Nanobody design against a Jeotgalibacillus integron-associated effector binding protein

The target is an integron-associated effector binding protein domain-containing protein from Jeotgalibacillus.

Target sequence, possibly a single domain: MSEKVQREFLFVGVMHEDTYDSLAEKVPLNAQNFMSRLDEIPAKMTAEAAFFEPAEEGKEKGTYFVGVLVEDKPEKLPDDMEFLTVNGLYGKTAGPITSISSLHQELAQWLKSRELSRDDDWIIECYHPAGDDEIVEIYLPVKD

Starting nanobody (VHH), numbered sequentially along the chain: EVQLVESGGGLVQAGGSLRLSCVASGIISVFQGMAWYRQPPGNERDWVATIVGSYIKYADSVKGRFTVSRDNAKNTLYLQMNSLEPEDTATYYCWDGLNKIWGQGTLVTVSS

Nothing here has been measured in an experiment: all structures and effects on binding are model predictions.

The first design makes Q32→N in CDR1 of the starting nanobody, where Q32 only grazes target P28. Predicted binding is about the same, so the starting sequence remains the template, the best design so far and the base for the next mutation. The model cannot place this variant on the target with confidence, which leaves the contacts of N32 unknown.

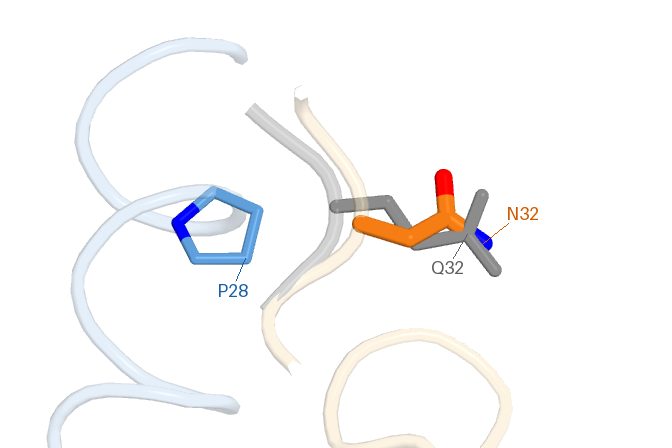
Q32→N beside target P28, with the old side chain in gray, the new one in orange and target residues in blue. Dashes in these pictures mark polar contacts in a single prediction; some don't hold up in repeat predictions, and the text doesn't count them.

G33→K puts a long, charged side chain on a CDR1 glycine that lies at the edge of contact with target A24 and P28. The mutation is predicted to diminish binding and is dropped. No reliable pose emerges, so it is only a guess that lysine lacks room against this target helix.

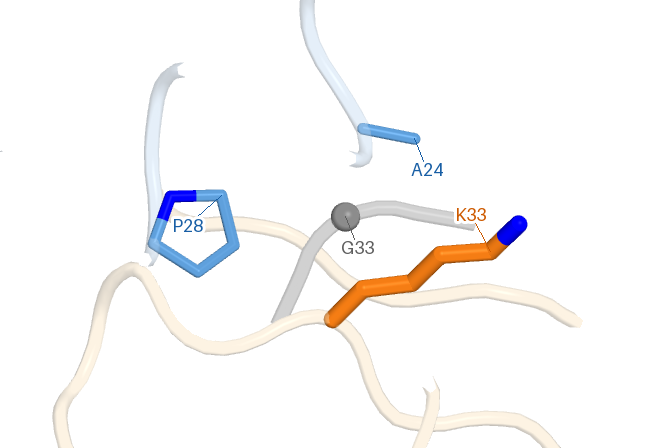
G33→K with target A24 and P28.

M34→W enlarges the next CDR1 residue, a methionine in marginal contact with target A24. The model predicts diminished binding, and the template keeps M34. The pose is again too uncertain to explain the result. This position usually points into a nanobody's core, where tryptophan could disturb the support for the loop.

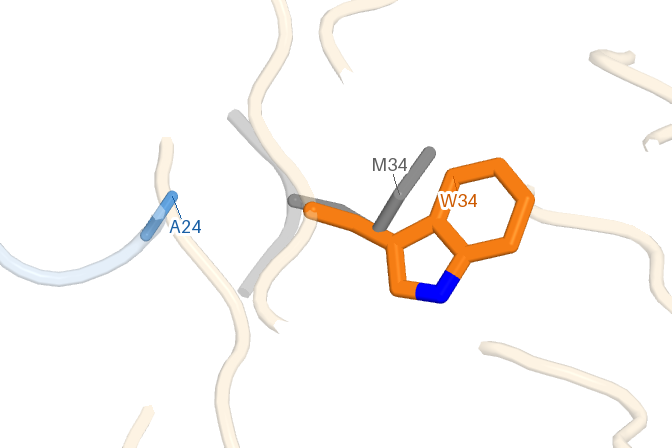
M34→W near target A24.

In CDR2, K57→F replaces a lysine that rests against target Y20. This is predicted to boost binding, and the design becomes the template. F57 keeps the contact with Y20 and also reaches target L23, F52 and A55. Nearby, binder Y55 leaves target L23 and gains a hydrogen bond to the backbone of target I123, while binder R70 loses its backbone hydrogen bond to target S101. The pocket around position 57 is aromatic and aliphatic, so a flat nonpolar ring probably suits it better than a flexible, charged chain.

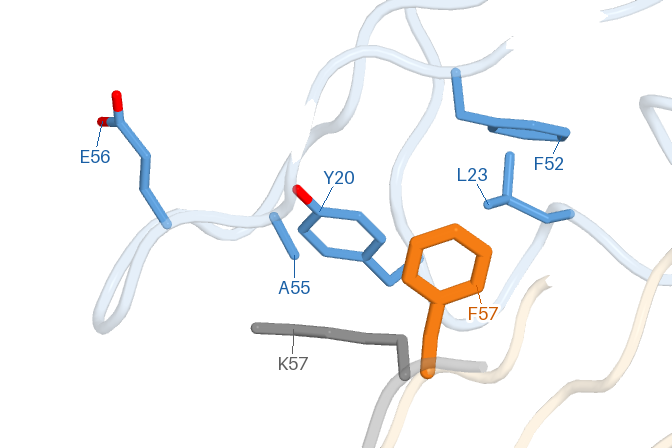
K57→F among target Y20, L23, F52, A55 and E56.

S54→G removes a CDR2 side chain that contacts target I100 and H104, at a residue that hydrogen bonds to target H104 and E125. A boost in binding is predicted, and G54 joins F57 in the template. Glycine holds target E125 through its backbone. Binder Y55 and D60 gain hydrogen bonds to the backbones of target A50 and G58, respectively, although binder F31 no longer touches A50. The small size and backbone freedom of glycine may let the loop settle in a way that is worth more than the serine's contacts.

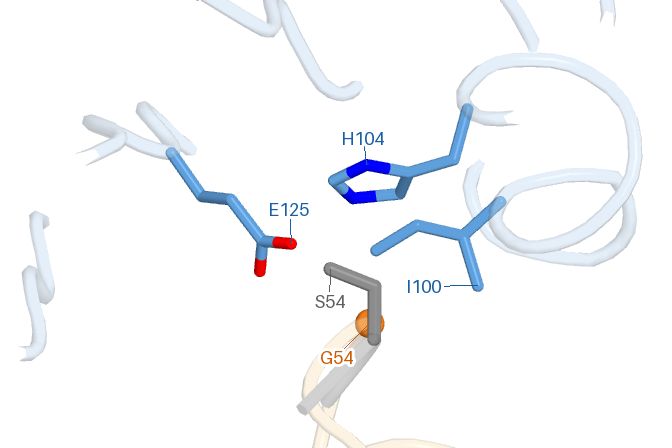
S54→G with target I100, H104 and E125.

The neighboring CDR2 glycine, which only brushes target I100 and E125, is changed by G53→M. Binding is predicted to diminish, so the template is unchanged. The methionine lies against target A50 and Y127, and these added contacts do not explain the loss. In this version of the loop, accommodating a side chain may cost more than its packing returns.

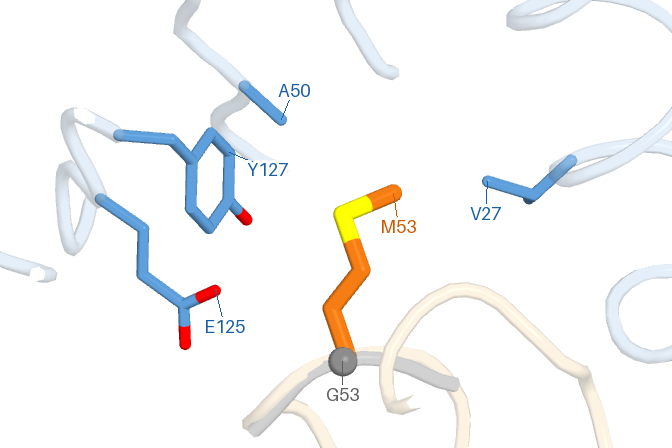
G53→M with target V27, A50, E125 and Y127.

Y55→W alters a CDR2 tyrosine that sits against target F52, I123 and E125 and hydrogen bonds to the backbones of target A50 and I123. The mutation is predicted to diminish binding and is not kept. Tryptophan touches target A50, F51, F52 and E125 without those hydrogen bonds, and binder D60 ends up near the like charge of target E57. The larger ring may be too bulky for the site, shifting the binder toward that repulsion.

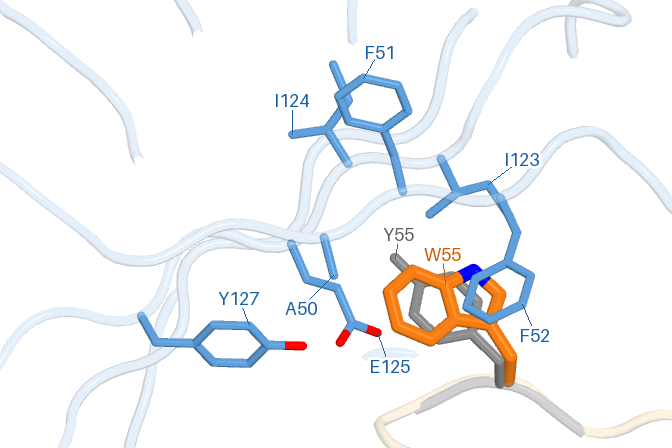
Y55→W amid target A50, F51, F52, I123 and E125.

V30→D places an acid in CDR1 where valine contacts target I97. Predicted binding is essentially unchanged, and the template retains valine. D30 gives up that contact and sits close to the acidic target residues E48 and E134, while binder F31 picks up target A31 and A50. The new packing may offset the unfavorable charge.

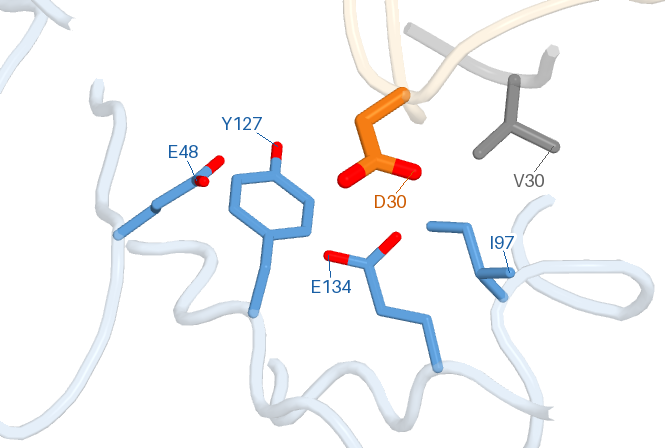
V30→D with target E48, I97, Y127 and E134, the old binder laid onto the new pose.

Y55→I exchanges the CDR2 tyrosine, with its packing on target F52, I123 and E125 and its hydrogen bonds to the target backbone, for a branched aliphatic residue. The model predicts that this boosts binding, and I55 enters the template. Isoleucine touches the same F52, I123 and E125 but makes no hydrogen bonds, and binder V52 now reaches target F52 as well. A compact nonpolar fit appears to matter more here than polar bonds, perhaps because it lets the surrounding loop sit closer.

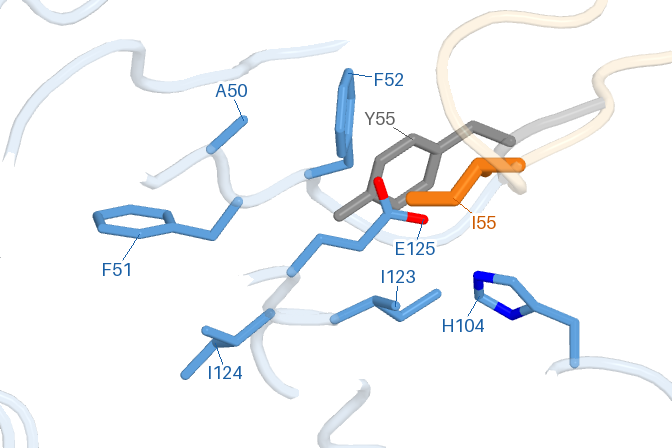
Y55→I with target A50, F52, H104, I123 and E125.

G53→M is next made on the template carrying I55, where the glycine still has only faint contact with target I100 and E125. It is predicted to diminish binding sharply and is set aside. This time methionine meets target V27 and F52. Binder G54 gains a backbone hydrogen bond to target H104, but framework residue N72 loses its contact with target T98. The side chain may be wedging into space that its neighbors already use and lifting another part of the binder away.

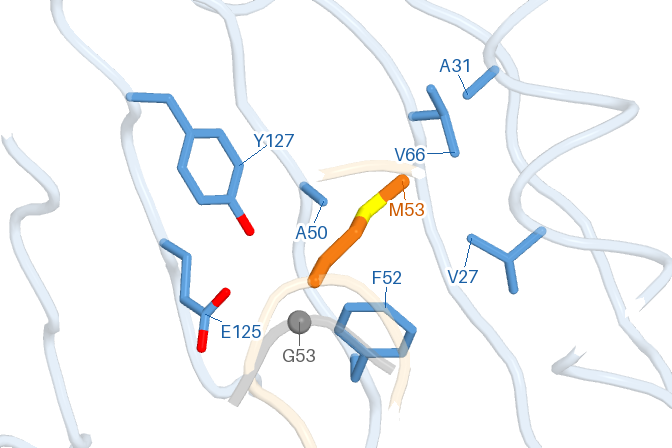
G53→M among target V27, A50, F52, E125 and Y127.

G54→M adds a side chain to the binder glycine whose backbone hydrogen bonds to target E125. Predicted binding is greatly diminished, and G54 stays. Methionine reaches target L103, H104, E125 and I138, with backbone hydrogen bonds to H104 and E125. Binder V30 gains contact with target Y127 and binder R70 regains its bond to target S101, while binder N72 parts from target T98. The contacts alone would not suggest so large a loss. Since glycine also outperforms serine, the turn probably favors a conformation or a close approach that side chains hinder.

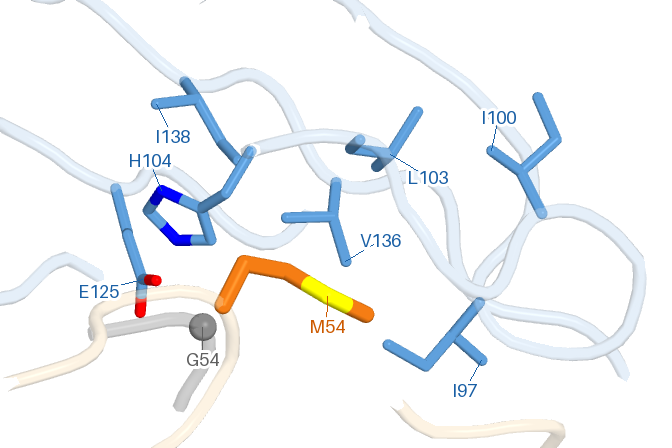
G54→M surrounded by target I100, L103, H104, E125 and I138.

F57→L puts an aliphatic side chain in place of the binder ring that contacts target Y20, L23, F52 and A55. The change is predicted to diminish binding strongly, so the template keeps phenylalanine. Leucine still touches target Y20, L23 and A55 but falls short of F52. Binder V52 also loses target F52, and binder I55 loses target E125. Hydrophobicity alone seems insufficient: compared with both lysine and leucine, a ring appears better able to span the pocket.

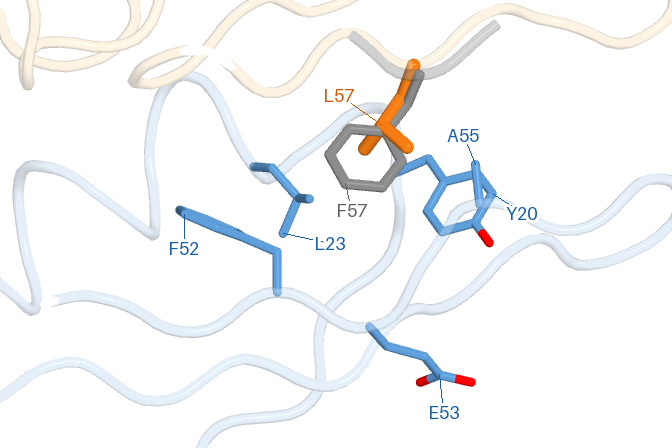
F57→L with target Y20, L23, F52 and A55.

The next design combines G53→M + F57→W + Y58→L in CDR2. In the template, G53 skims target I100 and E125, F57 lies against target Y20, L23, F52 and A55, and binder Y58 has no consistent contact with the target. Together the mutations are predicted to boost binding, and all three are carried forward. M53 now rests on target Y127, W57 keeps the partners of the phenylalanine, and L58 likewise makes no lasting contact. Binder F31 gains target I97 and E134, binder R70 recovers its backbone hydrogen bond to target S101, and binder V52 loses target F52. No one mutation can take the credit. Because M53 alone is unfavorable in both earlier designs, its effect may depend on its neighbors, or their benefit may outweigh its cost.

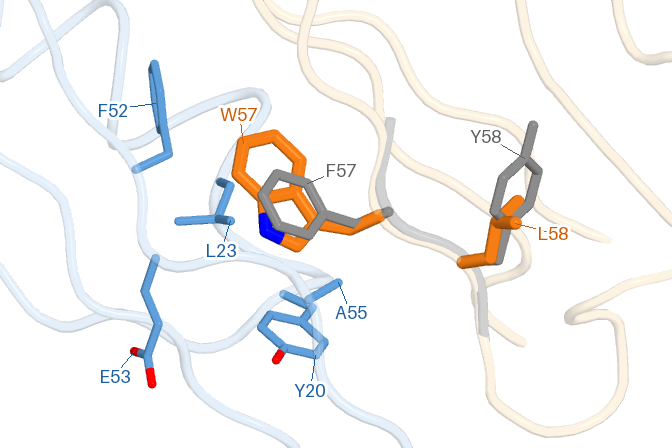
F57→W + Y58→L with target Y20, L23, F52, E53 and A55.

T50→I changes a CDR2 threonine that hydrogen bonds to the backbone of target Y20 and touches target L23 and A24. The prediction is for severely diminished binding, and the mutation is discarded. Isoleucine contacts target Y20, D21 and A24 but has no hydroxyl for the hydrogen bond. Binder D60 also comes near the like-charged target E57, and binder F31 loses target I97. The small polar side chain probably helps fix the binder's position on this helix.

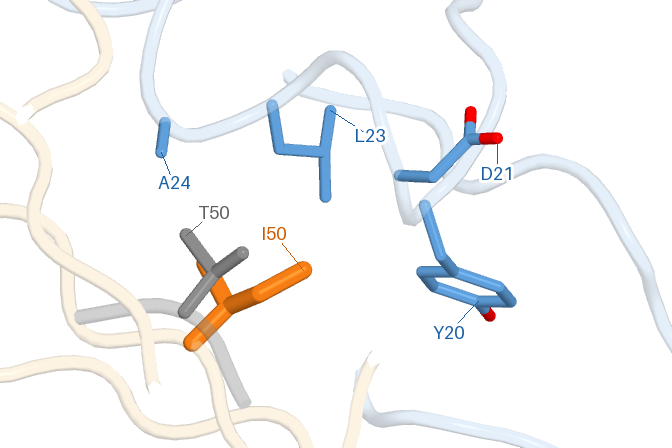
T50→I against target Y20, D21, L23 and A24.

Q32→N is made on the current template, in which the CDR1 glutamine still only grazes target P28. Here it is predicted to boost binding, and the design becomes the template. N32 has equally little contact with P28. The gains lie in the framework, where R70 meets target I100 and N72 forms a backbone-to-backbone hydrogen bond with target T98. The effect is probably indirect, through the shape or seating of CDR1, and it seems to depend on the surrounding sequence, since the same mutation is neutral in the starting nanobody.

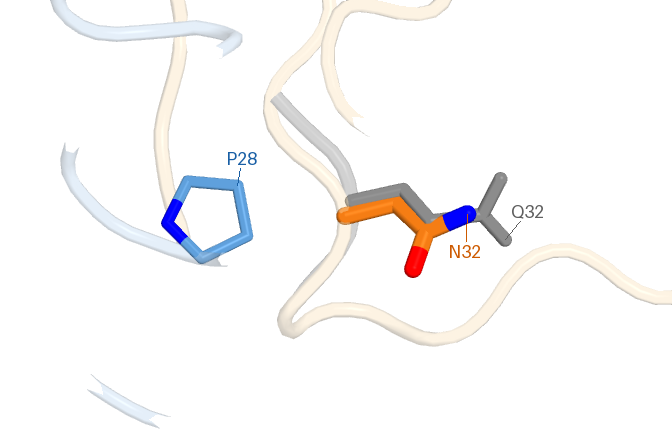
Q32→N next to target P28.

I55→Y restores the starting residue at a binder position where isoleucine now contacts target F52 and E125. This is predicted to diminish binding by a wide margin, and I55 remains. Tyrosine touches target A50, F52, I123 and E125 and hydrogen bonds to the backbones of A50, I123 and E125, while binder D60 meets target E57. However, binder T50 loses its hydrogen bond to target Y20, binder V52 leaves target L23, and binder W57 leaves target A55. The ring seems to win its local bonds by pulling the rest of CDR2 out of place.

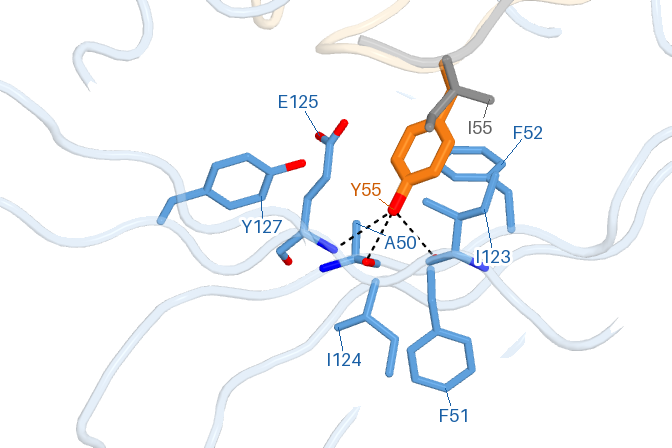
I55→Y with target A50, F51, F52, I123 and E125.

F31→I replaces the CDR1 ring that lies against target I97, Y127 and E134. Binding is predicted to diminish steeply, and the template keeps F31. Isoleucine loses those partners and makes only glancing contact with target P28. Binder R70 also loses target I100, the backbone bond between binder N72 and target T98 disappears, and L98 in CDR3 comes off target Q32. The reach and flat face of phenylalanine likely anchor this side of the interface.

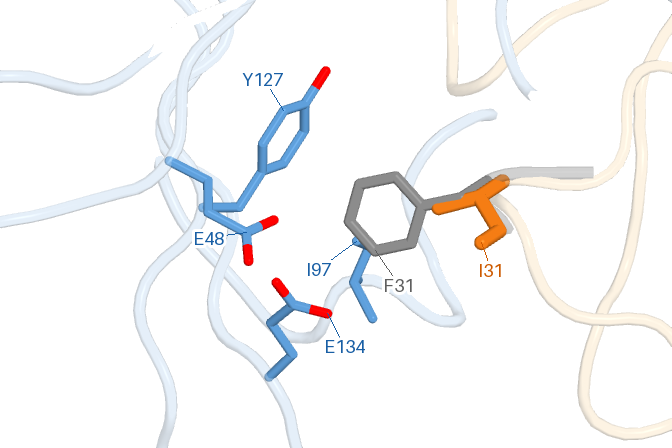
F31→I with target E48, I97, Y127 and E134.

I55→R introduces a long, positive side chain where the binder's isoleucine touches target F52 and E125. The model predicts heavily diminished binding, so the mutation is not adopted. Arginine lies along target F52 and I123 without forming a salt bridge to E125. Binder G54 gains a backbone hydrogen bond to target H104, but binder R70 loses target I100 and binder N72 loses its backbone bond to target T98. As with tyrosine and tryptophan, a side chain larger than isoleucine appears to unsettle the wider interface.

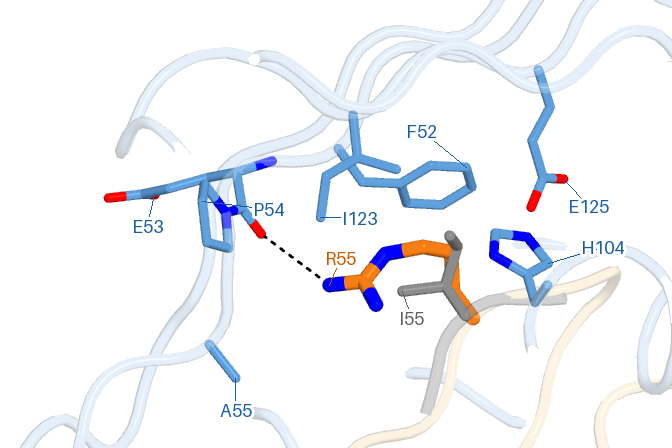
I55→R among target F52, A55, H104, I123 and E125.

The best design overall carries Q32→N + G53→M + S54→G + Y55→I + K57→W + Y58→L. These mutations are predicted to boost binding greatly over the starting nanobody, and the interface is modelled with confidence.

Final sequence: EVQLVESGGGLVQAGGSLRLSCVASGIISVFNGMAWYRQPPGNERDWVATIVMGIIWLADSVKGRFTVSRDNAKNTLYLQMNSLEPEDTATYYCWDGLNKIWGQGTLVTVSS

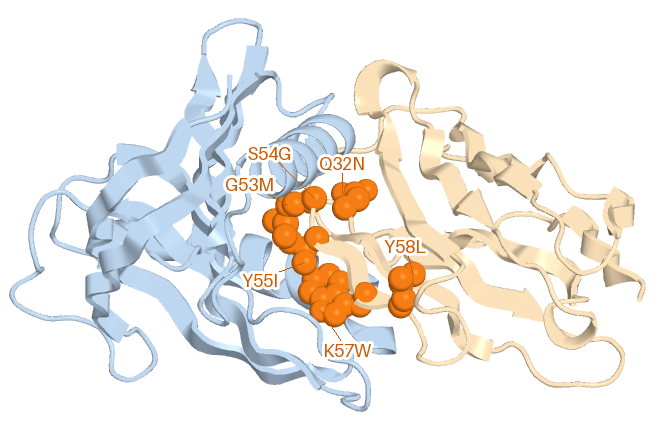
The whole final complex, with the target in pale blue, the binder in pale orange and side chains that differ from the start as orange spheres.

Against this target, the predictions favor a closely fitting CDR2. Binder position 57 does best with an aromatic ring spanning target Y20, L23, F52 and A55, and position 55 with a compact hydrophobe such as isoleucine against target F52 and E125. Glycine is favored at 54, bonding to target E125 through its backbone, and threonine at 50, bonding to the backbone of target Y20. Binder M53 and L58 are supported only as a set with W57. In CDR1, the predictions favor phenylalanine at 31 against target I97, Y127 and E134, and asparagine at 32 once CDR2 is remodelled.

Unmutated residues complete the modelled interface. Framework Y37 and W47 meet the target helix around D21, framework D60 and K63 bond to the target loop at G58 and E56, and framework R70 and N72 hold target T98, I100 and S101. In CDR3, L98 covers target P28 and Q32, and K100 forms a salt bridge with target E25.

The predictions argue against lysine at binder position 33, tryptophan at 34, a side chain at 54, a large residue at 55, loss of the hydroxyl at 50, and aliphatic replacements for the rings at 31 and 57. An acid at 30 brings no gain. Extra contacts at a mutated residue are a poor guide on their own, because several designs that add them lose contacts elsewhere and are predicted to bind much less well.